Interviewer: The target is a pentatricopeptide repeat-containing protein from Sesamum: MRELGLMRDLLSYNHVLGLYASDGRYKDAVATFDEMLKSLIKPDDSTFKSLGIILLKCGVPKNAIEKLELIRKEDTERGLQAWTSTLSSVIDMDDDVTDDDV

The starting antibody Fv, numbered sequentially along each chain, is: VH: EVQLVESGGGLVQPGGSLRLSCAASGFSVSRNDIHWVRQAPGKGLEWVASINLILDDEYYADSVKGRFTISADTSKNTAYLQMNSLRAEDTAVYYCARLLKYVFGSSRPMRAYWGQGTLVTVSS VL: DIQMTQSPSSLSASVGDRVTITCRASQSINYLLAWYQQKPGKAPKLLIYSYNNLASGVPSRFSGSRSGTDFTLTISSLQPEDFATYYCQQGYSQPRTFGQGTKVEIK

Computed backbone of the complex, before any changes:
Amino acid sequence: MRELGLMRDLLSYNHVLGLYASDGRYKDAVATFDEMLKSLIKPDDSTFKSLGIILLKCGVPKNAIEKLELIRKEDTERGLQAWTSTLSSVIDMDDDVTDDDV
Amino acid sequence: EVQLVESGGGLVQPGGSLRLSCAASGFSVSRNDIHWVRQAPGKGLEWVASINLILDDEYYADSVKGRFTISADTSKNTAYLQMNSLRAEDTAVYYCARLLKYVFGSSRPMRAYWGQGTLVTVSS
Amino acid sequence: DIQMTQSPSSLSASVGDRVTITCRASQSINYLLAWYQQKPGKAPKLLIYSYNNLASGVPSRFSGSRSGTDFTLTISSLQPEDFATYYCQQGYSQPRTFGQGTKVEIK
């Protein structure tokens, strides 16, 4: 049995990302986006629409998401950095996240 | 454990200035919005200002624009509210808060975190 | 800015009563509404997020619902510890504005 290559095209990545976002599997969605970037697949407006839905569900205000889009359209590298930083601020791998126990 | 601790409140004359501090622990101010919310005696909650360091964004309520400045020092994990040209109507308990932000991967459900508040009294 | 209009301003009810508080947004906020409880001398406590999800440790007698831009907090059987002021807040757009509050008094 041979391992299949993991190279995907933009349409495949966007489809998988959209499914994860709609299913509330936000860690898997962010991992898919990271894989897209590592595979040198250029994200498009559909990509960021799916990511924006995730951020909105995570309590990021709409006008902050609009600012992220504005930054991306003016400067792709800065935009990707801002999007990645914002996404990582709402994804946590550590179950020991400190919280008030009430 | 997430904590927010306000300090710097006190009595000040109209036209004066005061700087409030919000020391955060259990999360980073560089990756999370910090909000100031105030409550005048016997009144409701009024949102005042917010800062987002990822986006370099600051927002102000119309009632404080031009007089208040929100800032943060990431090395001290502390947000600040510089209040200038203070008026009697600014008299309130000032809370800092990390308002609703869902963190995936956590076993805990969505929470909002508030400090204990610091009293600012603007009186002749 | 999005205005949040909350009603009533106050109400009195007996233990065991069903209590309903409403909040109307001046424009669409999708489902991004939170309800807070505040007791005298304390900071607000989150009750409900995304209009109908209970925060950690909140009793099941609290519930939220939505019809368009009208949002409702319901306490199905009022308890003595529910004496407090309740605020709605929209999380859809900055500034994250609050309703003016509803004081619930126990008879």
């Amino acid at each position: 049995m041979r391992e299949l290559g993991l190279m995907r095209d933009l349409l495949s990545y966007n489809h998988v990302l959209g499914l994860y976002a709609s299913d509330g599997r936000y860690k898997d969605a962010v991992a898919t986006f990271d894989e897209m970037l590592k595979s040198l697949i250029k994200p498009d407006d559909s990509t960021f629409k799916s990511l924006g839905i995730i951020l909105l569900k995570c309590g990021v205000p709409k006008n902050a998401i609009e600012k992220l889009e504005l930054i991306r359209k003016e400067d792709t590298e800065r935009g990707l950095q801002a999007w990645t930083s914002t996404l990582s601020s709402v994804i946590d791998m550590d179950d020991d996240v400190t919280d008030d126990d009430v | 454990e997430v904590q927010l601790v306000e300090s710097g409140g006190g009595l000040v004359q109209p036209g004066g200035s005061l700087r409030l501090s919000c020391a955060a622990s259990g999360f980073s101010v560089s990756r999370n919005d910090i909000h100031w919310v105030r409550q005048a005696p016997g009144k409701g909650l009024e949102w005042v200002a917010s800062i987002n360091l990822i986006l370099d964004d600051e927002y102000y309520a119309d009632s404080v624009k031009g007089r208040f400045t929100i800032s943060a020092d990431t090395s001290k994990n502390t947000a600040y509210l510089q209040m200038n040209s203070l008026r009697a109507e600014d008299t309130a308990v000032y809370y800092c808060a990390r308002l609703l932000k869902y963190v995936f991967g956590s076993s805990r459900p969505m929470r909002a975190y508030w400090g204990q508040g610091t009293l600012v009294t603007v009186s002749s | 800015d999005i205005q949040m209009t909350q009603s009533p301003s106050s109400l009195s009810a007996s233990v065991g009563d069903r209590v309903t508080i409403t909040c109307r947004a001046s424009q669409s906020i999708n489902y991004l509404l939170a309800w807070y409880q505040q007791k005298p001398g304390k900071a607000p406590k989150l009750l409900i997020y995304s209009y109908n999800n209970l925060a950690s440790g909140v009793p099941s007698r609290f519930s939220g619902s939505r019809s368009g831009t009208d949002f409702t907090l319901t306490i199905s059987s009022l308890q003595p510890e529910d004496f407090a002021t309740y605020y709605c807040q929209q999380g859809y757009s900055q500034p994250r504005t609050f309703g003016q509050g509803t004081k619930v008094e126990i008879k």

Designer: All structures and outcomes here come from computation, not from measured affinities.

Interviewer: Does VH L55->H improve, impair or maintain binding?

Designer: It likely impairs it severely. In CDR-H2, L55 rests against the target's helical A64, K67 and L68, whereas the mutant has no reliable pose. A polar ring probably suits this largely aliphatic patch poorly.

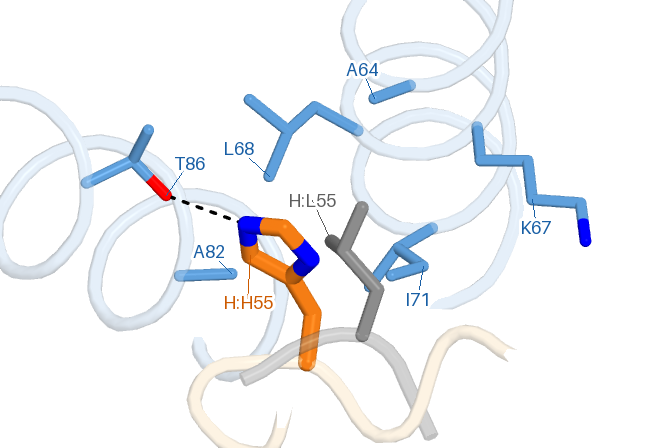
VH L55->H beside target A64, K67 and L68, with the old side chain gray, the new one orange and target residues blue. In every panel, a dashed line is a polar contact in that particular model; some don't hold up in repeat predictions, and the text doesn't count them.

Interviewer: Would VH Y102->V with VH S107->N bind better or worse?

Designer: About the same, by prediction. Both sit in CDR-H3. Valine keeps tyrosine's packing on target C58, while the pose shifts and the backbone hydrogen bond moves from C58 to target V90. S107 only grazes target D95, and asparagine makes no lasting contact. We keep neither swap.

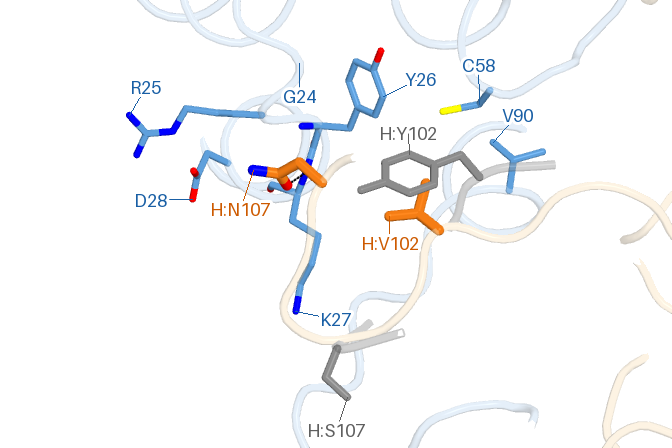
VH Y102->V and S107->N, with target Y26, C58 and V90.

Interviewer: Can I order VL S93->G without losing binding?

Designer: No, predicted binding drops sharply, with no dependable pose. This CDR-L3 serine only brushes target P61, K62 and N63, so its contacts explain little. Glycine may loosen a loop whose neighboring residues hydrogen-bond to the target through their backbone.

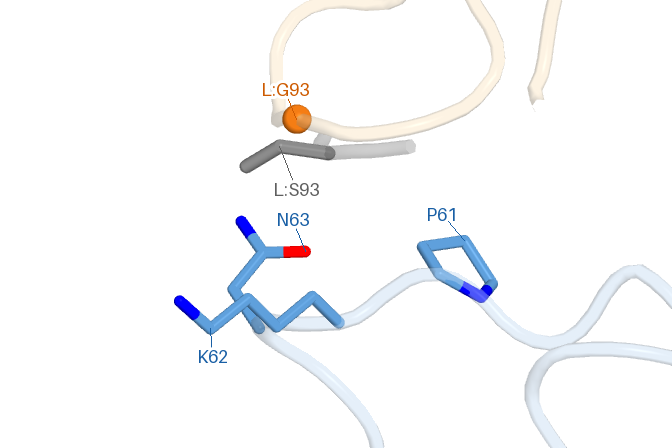
VL S93->G near target P61, K62 and N63.

Interviewer: Weaker or stronger with VH L55->I?

Designer: Stronger in the model, so this becomes the current lead. Isoleucine keeps target A64, K67 and L68 and adds I71, suggesting that its branching fits the helix better. The pose shifts too: VH Y59 gains a hydrogen bond to target N63, while VL Y31 leaves target K57.

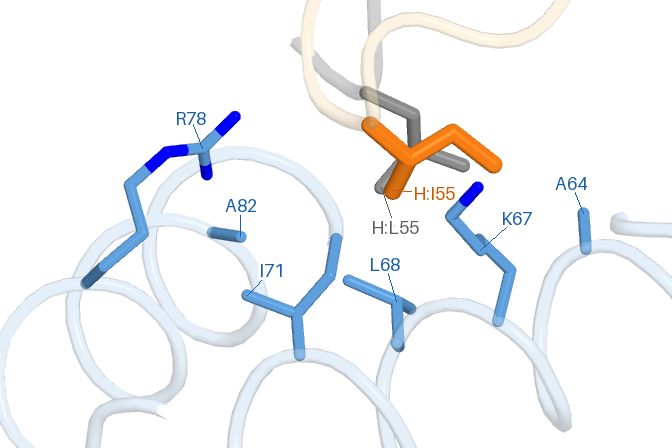
VH L55->I with target A64, K67, L68 and I71.

Interviewer: What do you estimate for VH R31->T with VL R96->V?

Designer: They likely maintain binding. In CDR-H1, R31 now just skims target S88 and S89, and threonine makes a backbone hydrogen bond to S89. In CDR-L3, valine gives up arginine's hydrogen bond to the target's G59 backbone and its packing on P61. VH L100 picks up G59, but VH K101 and VL S93 lose hydrogen bonds. Gains and losses may cancel, and the current lead stays.

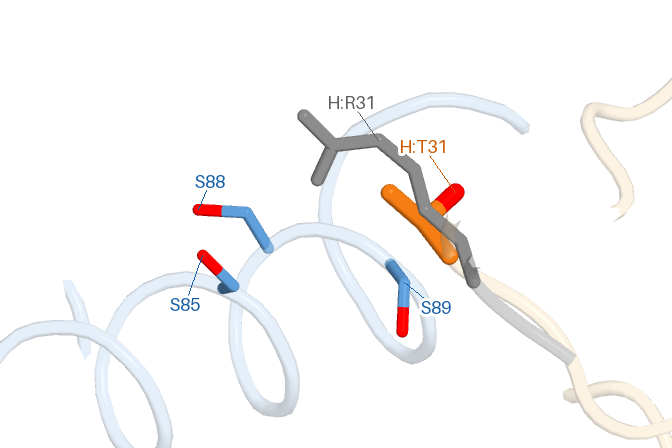
VH R31->T near target S85, S88 and S89.

Interviewer: Is VH V103->F with VL S93->T better or worse than the current lead?

Designer: Far worse, as predicted, with no trustworthy pose. V103 in CDR-H3 has no stable target contact in the current lead, while S93 hydrogen-bonds to target N63. Extra bulk could disturb either loop, but I can't separate the two swaps.

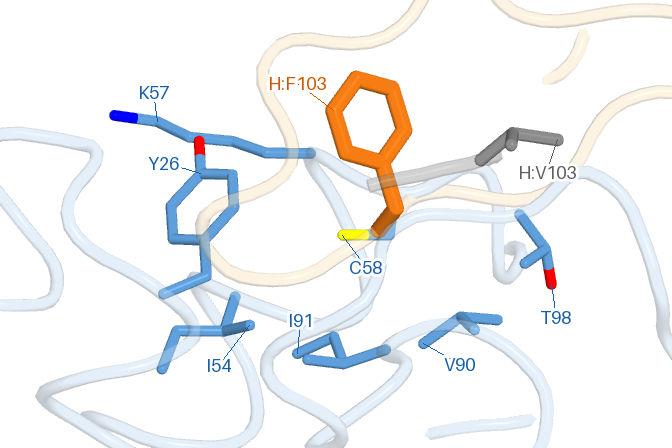
VH V103->F near target Y26, C58, V90 and I91.

Interviewer: Is VH R98->H safe to order?

Designer: Yes, binding is expected to hold steady. At the base of CDR-H3, arginine hardly reaches target S89 and histidine makes no consistent contact, so there seems little to lose. We keep arginine.

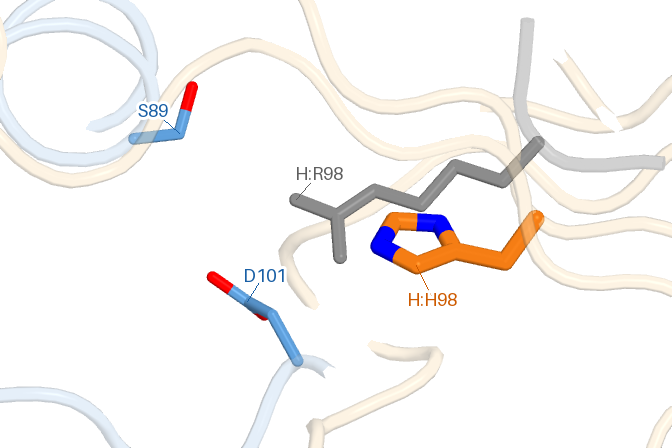
VH R98->H with target S89 and D101.

Interviewer: Does VH I55->V weaken or strengthen binding?

Designer: It weakens predicted binding. Valine holds target K67, L68 and I71 but loses A64, plausibly because it is one carbon smaller. The pose shifts, bringing VH D57 against target K67 and VL Y31 against target K57, without making up the difference.

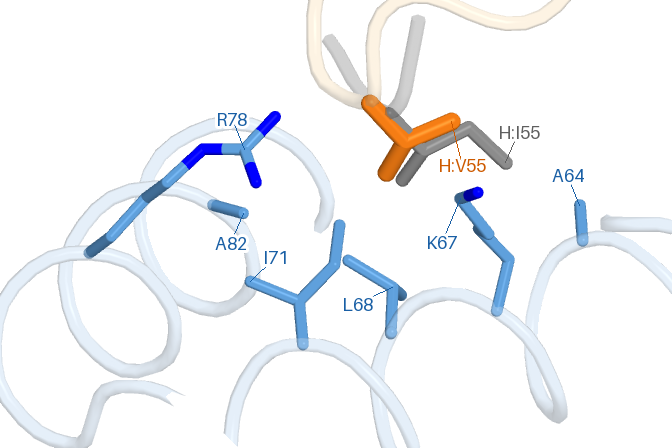
VH I55->V with target A64, K67, L68 and I71.

Interviewer: How would VH F104->D with VL Q94->L affect binding?

Designer: They likely improve it, and both enter the current lead. F104 in CDR-H3 lies against target K27, while aspartate has no settled contact here, though its charge could suit that lysine. In CDR-L3, leucine keeps glutamine's packing on target P61 and backbone hydrogen bond to N63, but loses the packing on N63. VH Y102 gains target I91, VL Y31 regains target K57, and VL S93 loses its hydrogen bond to N63. Neither swap can take the credit alone.

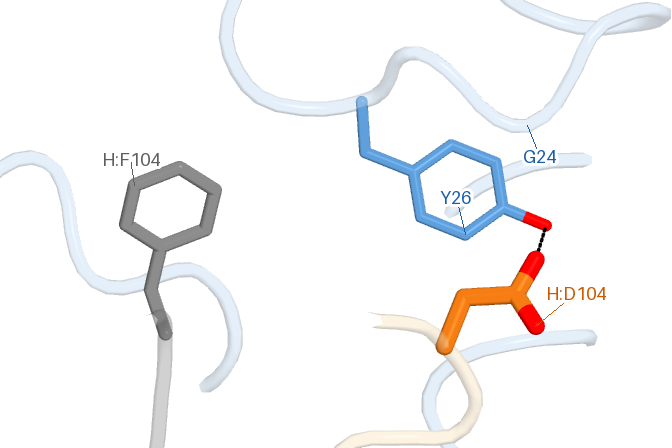
VH F104->D near target G24 and Y26.

Interviewer: Would VL L94->H bind better or worse?

Designer: Much worse in the prediction. Histidine still touches target P61, keeps the backbone hydrogen bond to N63 and even adds packing there. The contacts don't explain the drop.

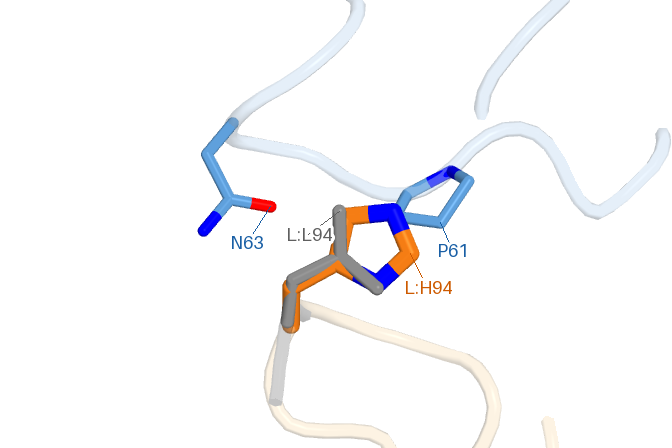
VL L94->H beside target P61 and N63.

Interviewer: Can I make VH L100->R without losing binding?

Designer: Yes, computed binding stays level. This CDR-H3 leucine scarcely meets target G59, whereas the longer arginine lies along G59, V60 and V90. The pose shifts, and VH R111 meets target D100. Perhaps placing a charge against valines offsets the added contact. Leucine stays.

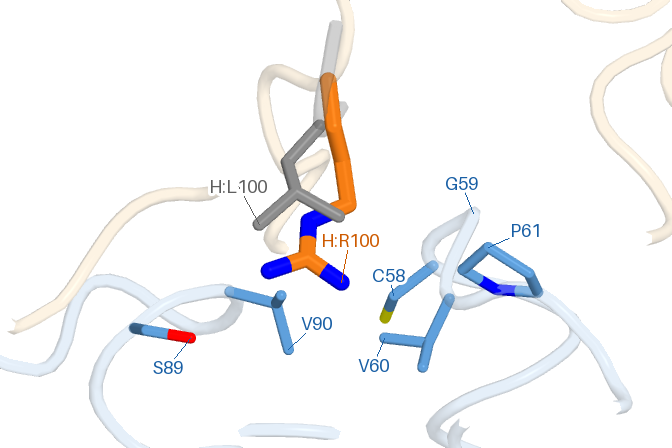
VH L100->R with target G59, V60 and V90.

Interviewer: Weaker or stronger with VH I55->V, now in this current lead?

Designer: Weaker again, the model says. Valine once more keeps target K67, L68 and I71 and lets go of A64. Seeing this in two backgrounds supports the idea that it underfills the site.

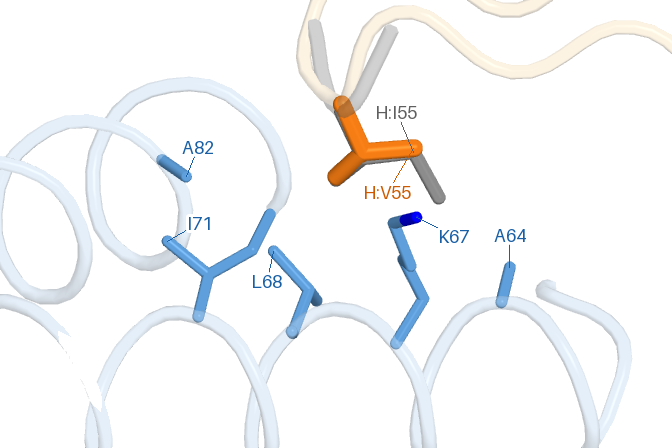
VH I55->V beside target A64, K67, L68 and I71.

Interviewer: What is your estimate for VH Y102->R?

Designer: It likely impairs binding greatly. Tyrosine sits against target I91, and with arginine no convincing pose emerges. Since valine was tolerated here in an earlier double mutant, I suspect a positive charge on a hydrophobic surface matters more than losing the ring.

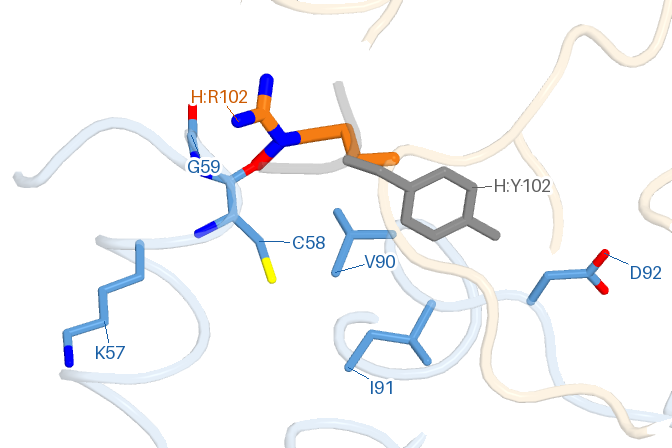
VH Y102->R near target C58, V90 and I91.

Interviewer: Better or worse with VL Y92->L?

Designer: Neither; the predictions are about equal. This CDR-L3 position loses target L56 but keeps its packing and backbone hydrogen bond with K62, and VL L94 gains packing on target N63. The backbone bond needs no ring, which may explain the tolerance. We retain tyrosine.

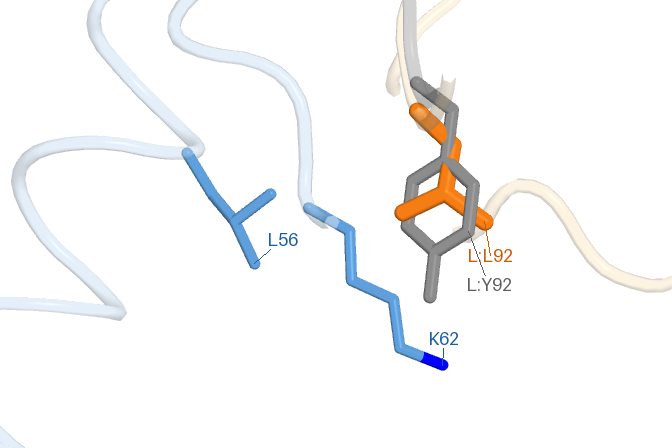
VL Y92->L with target L56 and K62.

Interviewer: Can I order VL R96->Y without worrying about binding?

Designer: Yes, binding is predicted to improve, and we carry it forward. Tyrosine gives up the hydrogen bond to the target's G59 backbone but stays against P61. Aromatic rings often pack well on proline, and shedding a positive charge may help near this lysine-rich stretch.

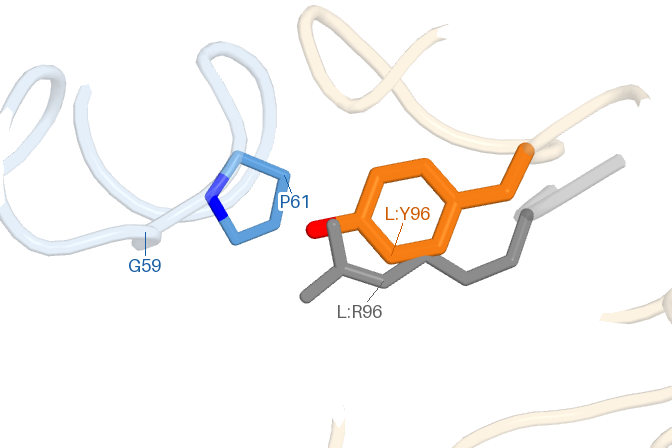
VL R96->Y with target G59 and P61.

Interviewer: Which design is best overall?

Designer: The one combining VH L55->I, VH F104->D, VL Q94->L and VL R96->Y. Its predicted binding is far better than the starting design's, though confidence in the interface is only moderate.

Its sequences are: VH: EVQLVESGGGLVQPGGSLRLSCAASGFSVSRNDIHWVRQAPGKGLEWVASINLIIDDEYYADSVKGRFTISADTSKNTAYLQMNSLRAEDTAVYYCARLLKYVDGSSRPMRAYWGQGTLVTVSS VL: DIQMTQSPSSLSASVGDRVTITCRASQSINYLLAWYQQKPGKAPKLLIYSYNNLASGVPSRFSGSRSGTDFTLTISSLQPEDFATYYCQQGYSLPYTFGQGTKVEIK

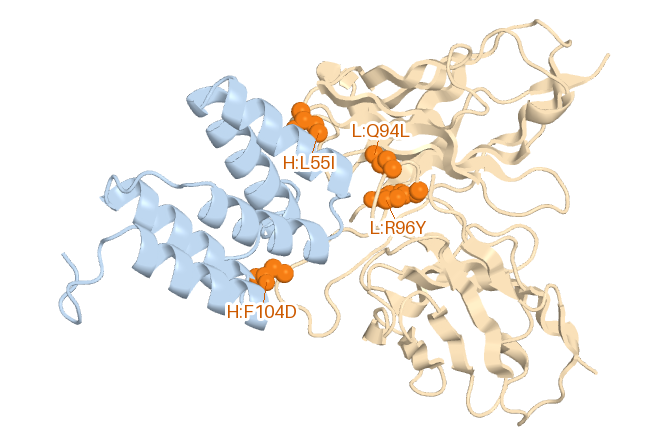
The final complex, with the target pale blue, the binder pale orange and side chains that differ from the start as orange spheres.

Interviewer: What does this target want from a binder?

Designer: The predictions favor an aliphatic side chain at VH 55 that spans target A64, K67, L68 and I71, with isoleucine the best of those tried. They favor an uncharged, hydrophobic residue at VH 102, where tyrosine finally covers target Y26, C58, V90 and I91. Around target P61, they favor tyrosine at VL 96 and accommodate leucine at VL 94, with the backbones of VL 92 and 94 bonding to target K62 and N63.

In the final model, VH D104 and D56 also form salt bridges with target K27 and R78, respectively, though neither was tested alone. The predictions argue against histidine or valine at VH 55, arginine at VH 102, glycine at VL 93, histidine at VL 94, and the pairing of VH F103 with VL T93.